The target is a bacterial protein-N(pi)-phosphohistidine--D-fructose phosphotransferase.

Target sequence: MYIVCVAACPTGVAHTYMAAEALEMVGRQRGHEVKVETQGGMGVENEITADDLARAGAVIIAADVAITGKERFDGMMKLECSVADPIKFGEAVFEAIEAEIANG

Starting binder: SVFFFMTDEELEAFLQGVMSRIIDRHARALRRAIRDGDTRRARITRRRLIRLIRNRDAFIEEMKEAYREAVAAYKRAMGIPDDDQ

Backbone model:
């Protein structure tokens, strides 16, 4: 499935990059295609576009702060968690969104 | 998890790969912005790319800290003793 993500952290760039890497690795290992936008000390990077949203089946928001442009995801199946959750418990993050997909 | 139980050498190699992929992505985006004549996007992307290259080692050290925090939190959640003081 195509899953789009936002990783956002108020401190430093490293946590957003680690979360993004974890989301990409775990998601691909579970058979998903994953794109991660980061919102951190470098600003918005790898931005999720309207074309991405048209393809996406679900959204993961891994953020410790309110993200920019959250309204883009209104009406989509979405999981919200901390920026650290993909790093610590990446499998559980994908299990949770997969369960939501199966029920929807 | 694929992330956990890396030696220091494996972690260093892994994080070098992460930084290389991020830098490559910005380099490709910069080339695209220049090709498209988008001078504002090119300026922003160039500045980000320079910051990534100049601070590569510092970002790797910060990512090592994030990794170690995550491993410690995982061990606590799974009931695995954290022996090494």

All structures and outcomes here are a model's predictions, and none has been tested by experiment.

The first variant makes the change Arg48Met in the starting binder, our initial reference, and ranks far worse. Arg48, in the binder's second helix, lies against target Met42 and hydrogen-bonds to the backbone of target Met42 and Val44. Methionine cannot donate those bonds, which may be why the model no longer places the binder reliably.

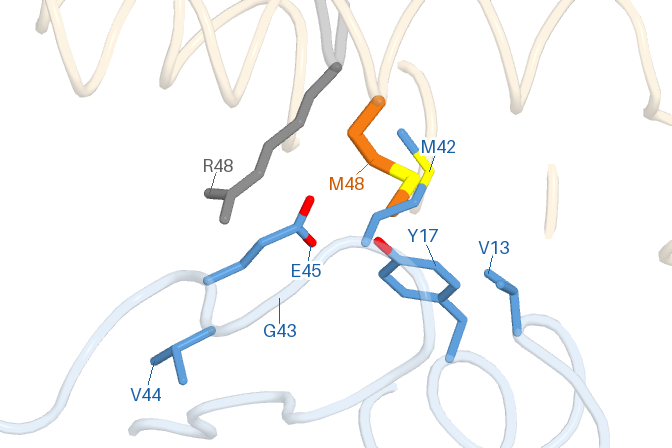
Arg48Met beside target Met42, Val44 and Glu45, with the old side chain gray, the new one orange and target residues blue. Here and below, any dashes link polar atoms that lie close in one sampled model; the text goes by what most predictions agree on, which may be fewer bonds.

Val18Leu, Ile50Arg and Glu65Arg together are predicted to stabilize the complex, and this variant becomes the reference. In the binder's first helix, Leu18 rests against target Glu21 as valine did, perhaps fitting better with its longer reach. Binder positions 50 and 65 make no lasting target contact before or after. This comparison alone cannot assign the gain to one change.

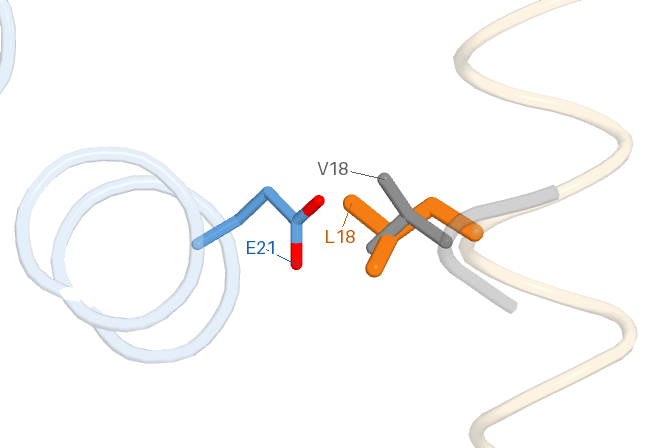
Val18Leu next to target Glu21.

With Arg21His, computed binding goes down sharply. Binder Arg21 forms a salt bridge with target Glu21, whereas histidine only grazes it. Shorter and mostly uncharged, histidine probably lacks both the reach and the charge to pair with that carboxylate, so Arg21 stays.

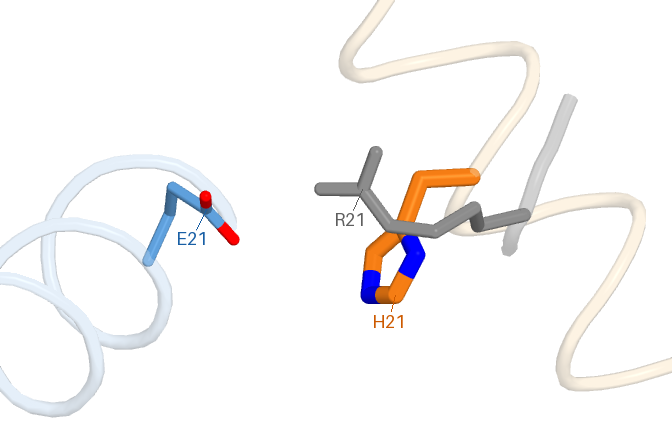
Binder change Arg21His opposite target Glu21.

Arg48Met, now made in the current reference, ranks worse. This time the model does place the methionine against target Met42, but the hydrogen bonds to the backbone of target Met42 and Val44 are gone. Nonpolar contact alone seems to be a poor substitute at this loop.

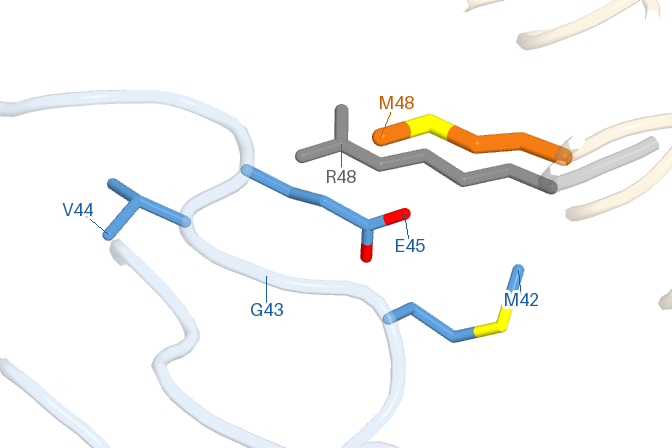
Arg48Met along the target loop from Met42 to Glu45.

The variant combining Leu15Arg, Arg51His and Ala70Thr is much less likely to bind, by the model. Binder position 15 loses its faint contact with target Met18. His51 still meets target Met42 but lacks arginine's hydrogen bond to the backbone of target Gly41, while Thr70 keeps alanine's partners, target Ile87 and Lys88.

Elsewhere, binder Leu18 gains target Met18, and binder Glu62 bonds to the backbone of target Val13 and Ala14. Binder Leu52 and Ala73 lose target Tyr17 and Lys88, respectively. With so much shifting, the missing backbone bond is only one possible cause.

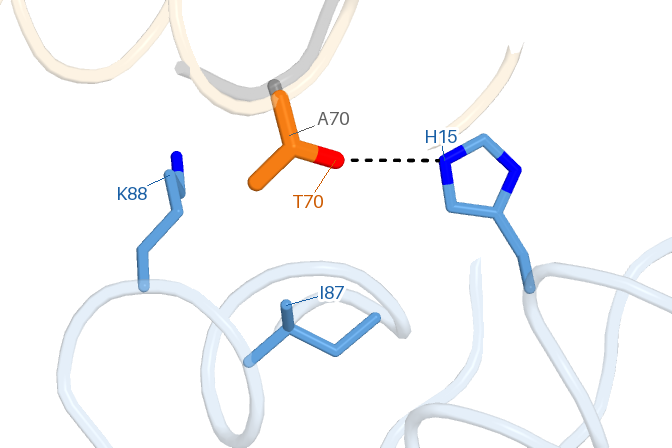
Ala70Thr near target His15, Ile87 and Lys88, with the old binder laid onto the new pose.

Arg25Met is predicted to destabilize the complex. Arg25, in the binder's first helix, only brushes target Tyr17; methionine finds no steady partner, and binder Val2 picks up target Gln29. These small differences do not explain the result.

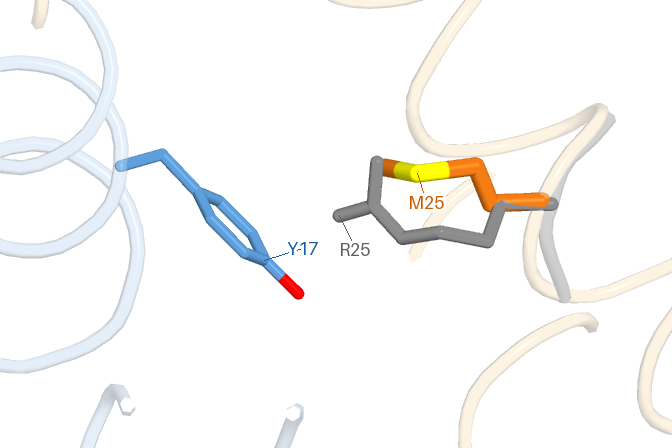
Arg25Met near target Tyr17.

Making Ile22Phe, Ala70Gly and Tyr74Val at once gives a design that ranks far worse. In the reference, binder Ile22 sits against target Tyr17, Ala70 meets target Ile87 and Lys88, and Tyr74 skims target Lys88 and Phe89. The variant has no dependable placement to compare. Phenylalanine may crowd its site, or glycine may loosen the second helix, but neither effect is isolated.

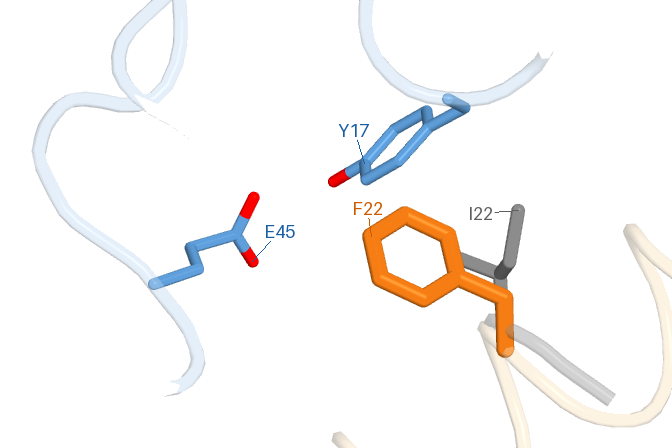
Ile22Phe near target Tyr17 and Glu45, with the variant laid onto the earlier design's pose.

Leu52Phe lowers computed binding. At this position in the binder's second helix, both side chains contact target Tyr17 and Met42, so no lost partner accounts for the drop. A rigid aromatic ring may simply fit the space less well than leucine.

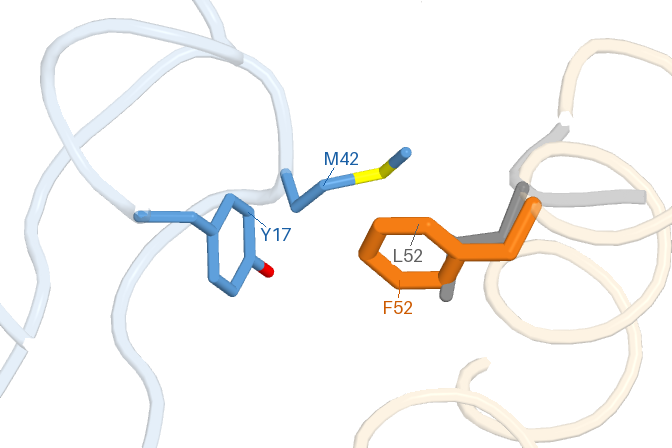
Leu52Phe with target Tyr17 and Met42.

The next variant carries Phe14His, Leu15Phe and Ile22Leu, all in the first helix, and it ranks worse. Binder position 14 trades packing against target Glu21 and Met25 for a hydrogen bond to that glutamate. Binder Phe15 meets target Met18 more fully than leucine did, binder Ala66 also reaches it, and Leu22 retains target Tyr17. Losing the nonpolar contact at position 14 may outweigh these additions: new contacts need not mean a better design.

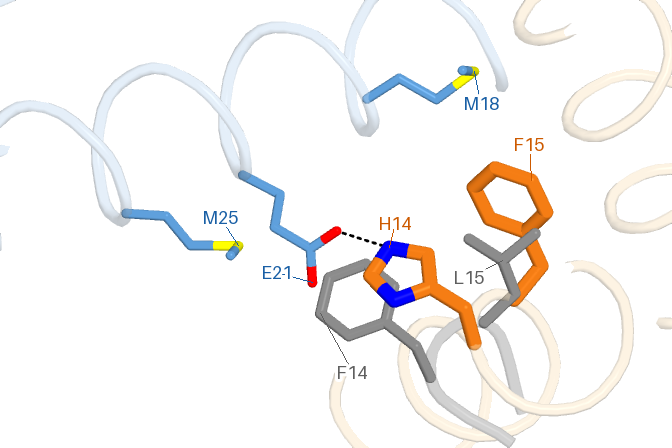
Phe14His and Leu15Phe beside target Met18, Glu21 and Met25.

Phe4Leu, Arg48Trp and Met63Val are predicted to destabilize the complex severely. In the reference, binder Phe4 reaches target Lys88 from a loop, Arg48 bonds to the target's Met42 loop, and Met63 covers target Ala14, Tyr17 and Met18. The model cannot settle on a position for the variant. Shrinking two nonpolar side chains could contribute, as could putting a bulky ring where arginine meets the backbone.

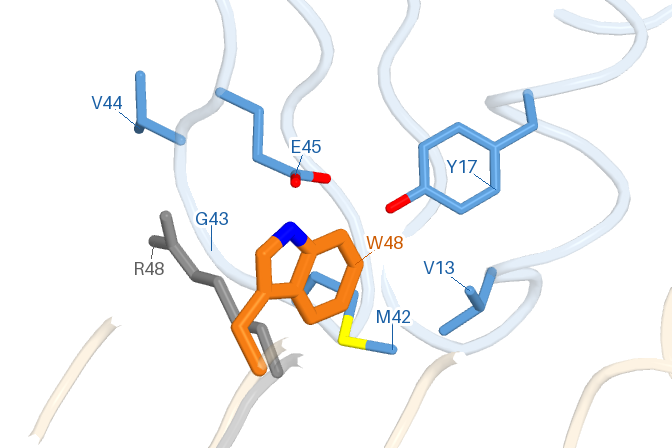
Arg48Trp near target Tyr17, Met42 and Glu45, with the variant laid onto the earlier design's pose.

Computed binding falls steeply with Phe3Tyr, Arg51Lys and Tyr74Gly. Binder loop residue 3 moves from target Met18 and Met25 to target Ala22 and Ile87. Lys51 preserves arginine's backbone bond to target Gly41 and its contact with target Met42. Gly74 keeps a faint touch on target Phe89 but none on Lys88. The shifted loop or a glycine within the helix could be responsible.

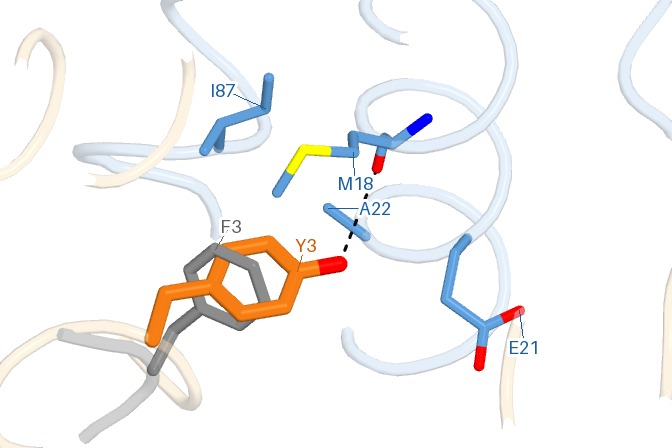
Phe3Tyr near target Met18, Ala22 and Ile87, with the old binder laid onto the new pose.

A variant with Leu15Ala, Arg48Asn and Tyr74Val ranks better and takes over as the reference. Binder Asn48 keeps the packing and backbone hydrogen bond with target Met42, and exchanges the bond to target Val44 for one to Glu45. Unlike methionine, its amide offers polar partners to this loop. Binder Val74 settles against target Lys88 and Phe89, which tyrosine only skimmed, while Ala15 gives up a marginal contact with target Met18.

Binder Phe14 also gains target Met18, though binder Leu52, Ala73 and Ala77 lose target Tyr17, Lys88 and Phe89, respectively. The credit belongs to the set. Tyr74Val appeared earlier in a poorly ranked combination, a reminder that a group's outcome is no verdict on each member.

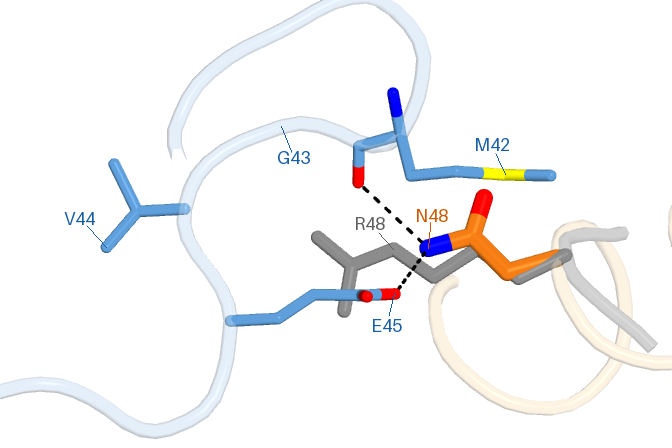
Arg48Asn along the target loop from Met42 to Glu45.

Phe59Arg makes the design far less likely to bind, by the model. Phe59, in the binder's second helix, covers target Val13 and Ala14, and arginine retains only Val13. Binder Asn48 loses its bond to target Glu45 and Glu62 loses target Ala14, although Met63 gains target Tyr17. This small nonpolar patch probably suits a ring better than a charged group.

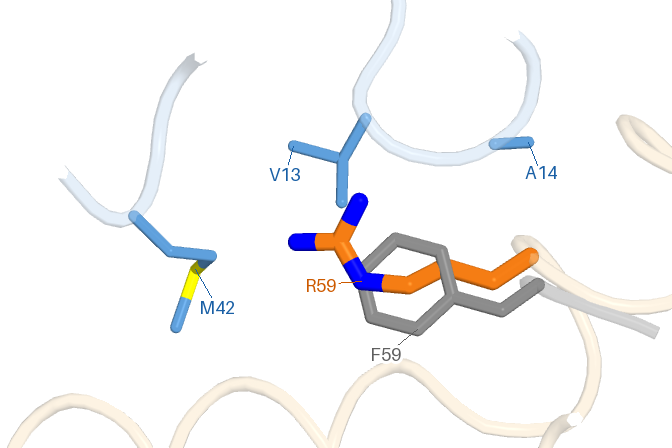
Phe59Arg beside target Val13, Ala14 and Met42.

Leu52Asp, Ala70Trp and Val74Trp together rank far worse. The reference sets binder Leu52 against target Met42, with Ala70 and Val74 along target Ile87, Lys88 and Phe89; the variant's placement is too uncertain to read. Burying a carboxylate beside methionine is likely to be costly, and two tryptophans may be too bulky for their site.

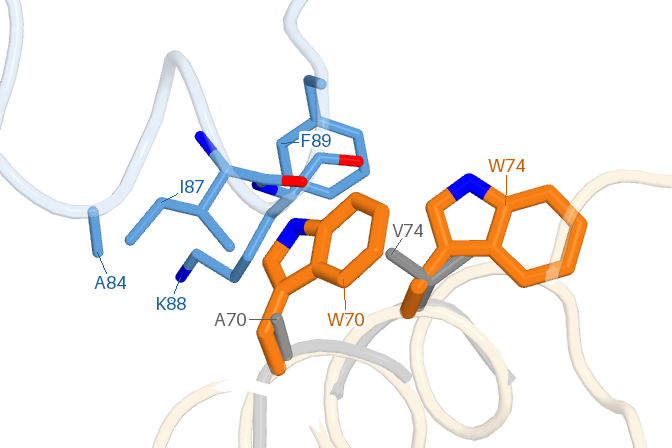
Ala70Trp and Val74Trp near target Ile87, Lys88 and Phe89, with the variant laid onto the earlier design's pose.

With Phe14Leu, Arg51Lys and Glu62Ser, computed binding goes down. Binder Leu14 loses the ring's contacts with target Met18, Glu21 and Met25. Lys51 stays against target Met42 but this time misses the Gly41 backbone, and Ser62 hardly reaches target Ala14, which glutamate contacts.

Binder His26 gains packing and a hydrogen bond with target Tyr17, and Ala66 gains target Met18, while binder Phe59 and Ala70 lose target Ala14 and Ile87, respectively. Each change shortens a side chain, so lost reach is a plausible shared cause.

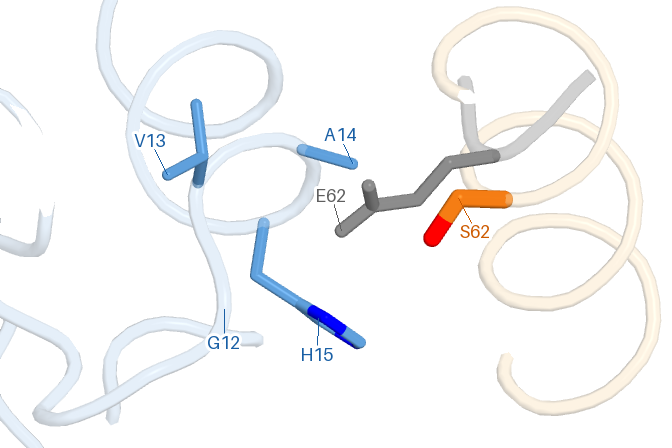
Glu62Ser beside target Val13, Ala14 and His15.

The combination of Leu18Ala, Ile22Glu and Asn48Gly is predicted to destabilize the complex greatly. It trims the side chain resting on target Glu21, charges the one against target Tyr17, and removes the amide that bonds to target Met42 and Glu45. No reliable arrangement emerges, and any of these changes could be the reason.

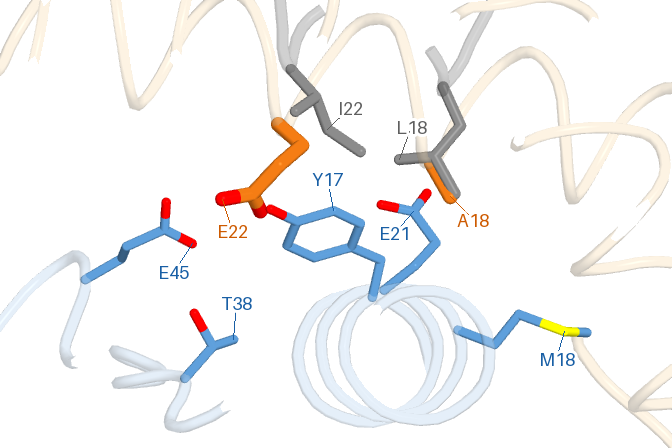
Ile22Glu and Leu18Ala near target Tyr17, Glu21 and Glu45.

Next come Arg21Glu, Leu52Ser and Phe59Tyr, and the variant ranks far worse. The salt bridge to target Glu21 disappears as its binder partner turns negative. Binder Ser52 retains little of leucine's contact with target Met42, and Tyr59 keeps target Val13 while swapping Ala14 for Met42. Binder Asn48 loses its bond to target Glu45, though Ala73 regains target Lys88. The broken salt bridge is a likely contributor, given the result for Arg21His alone.

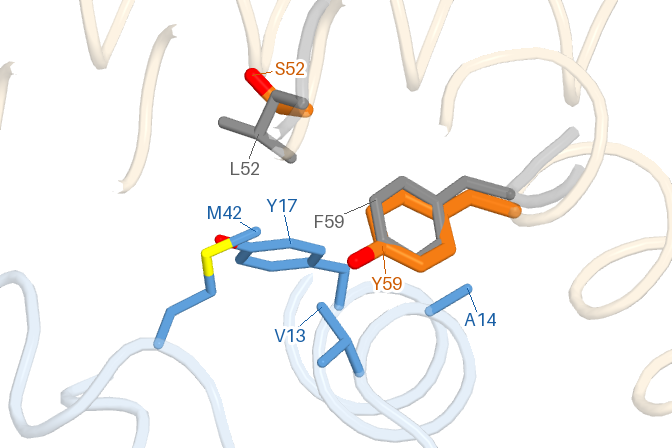
Phe59Tyr and Leu52Ser with target Val13, Ala14, Tyr17 and Met42.

Leu18Val, which restores the starting residue, sends computed binding far down. Both side chains touch target Glu21, so the contacts do not explain the size of the effect. This single change does isolate the position, however, and suggests that leucine contributed to the earlier gain it was part of. Leu18 stays.

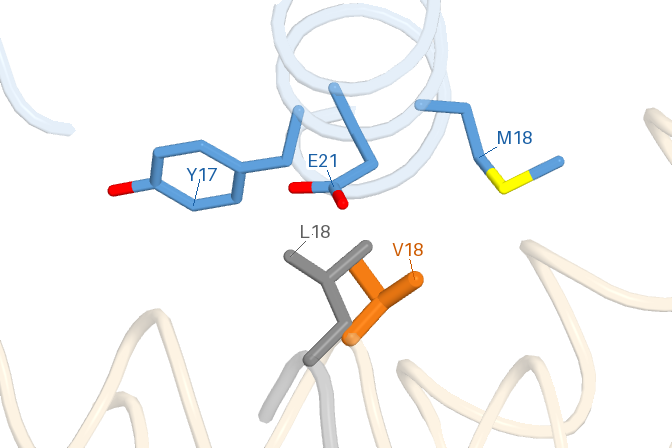
Binder change Leu18Val near target Tyr17, Met18 and Glu21.

With Ala66Ile, computed binding goes up, and the change is kept. Alanine, in the binder's second helix, contacts only target His15, whereas isoleucine spans target Ala14, His15 and Met18. Binder Phe59 and Met63 lose target Ala14, and Ala70 loses target Ile87, but the larger nonpolar side chain appears to fill the site well enough to compensate.

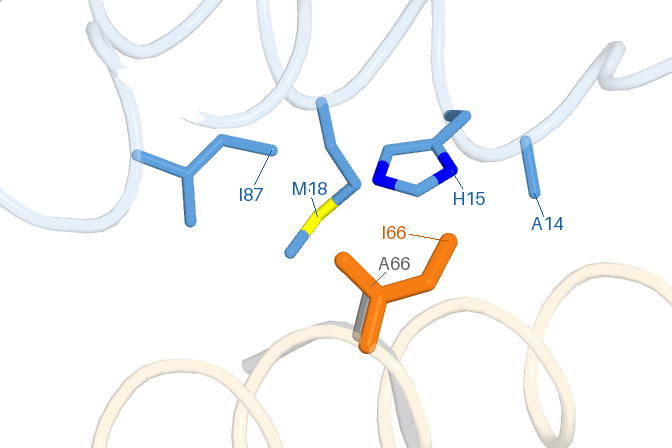
Ala66Ile among target Ala14, His15, Met18 and Ile87.

This last variant is the best overall and ranks far better than the start. It carries Leu15Ala, Val18Leu, Arg48Asn, Ile50Arg, Glu65Arg, Ala66Ile and Tyr74Val.

Final binder: SVFFFMTDEELEAFAQGLMSRIIDRHARALRRAIRDGDTRRARITRRNLRRLIRNRDAFIEEMKRIYREAVAAVKRAMGIPDDDQ

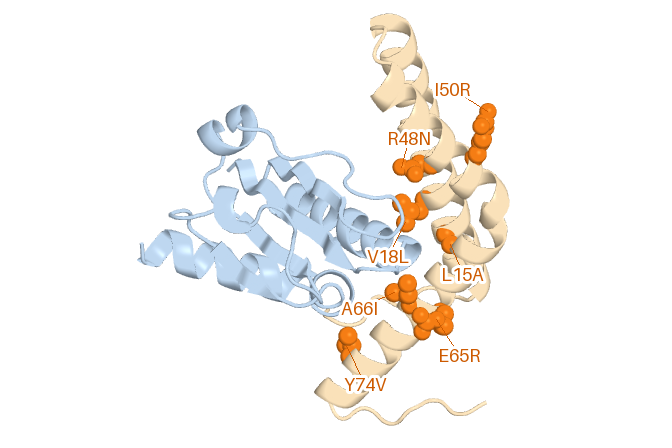
The final complex, with the target pale blue, the binder pale orange and side chains that differ from the start as orange spheres.

Against this target, the predictions favor well-fitted nonpolar side chains supported by a few polar anchors. On the binder's first helix, that means aromatic Phe14 against target Glu21 and Met25, Leu18 and positively charged Arg21 at target Glu21, and Ile22 against target Tyr17. On the second, it means Leu52 at target Tyr17 and Met42, Phe59 at target Val13, Met63 at target Met18, and Ile66 across target Ala14, His15 and Met18.

The target loop from Gly41 to Glu45 appears to want hydrogen-bonding partners, supplied by binder His26, Asn48 and Arg51. Compact binder Ala70 and Val74 suit the region of target Lys88 and Phe89, though that evidence comes only from combined changes.

In the binder, the predictions argue against losing the salt bridge at 21, putting methionine at 25 or 48, shortening Leu18, enlarging Leu52 to a ring, or placing arginine at 59. Less certainly, they also disfavor glycine in the helices, acidic residues at nonpolar contacts, and tryptophan where compact side chains already fit.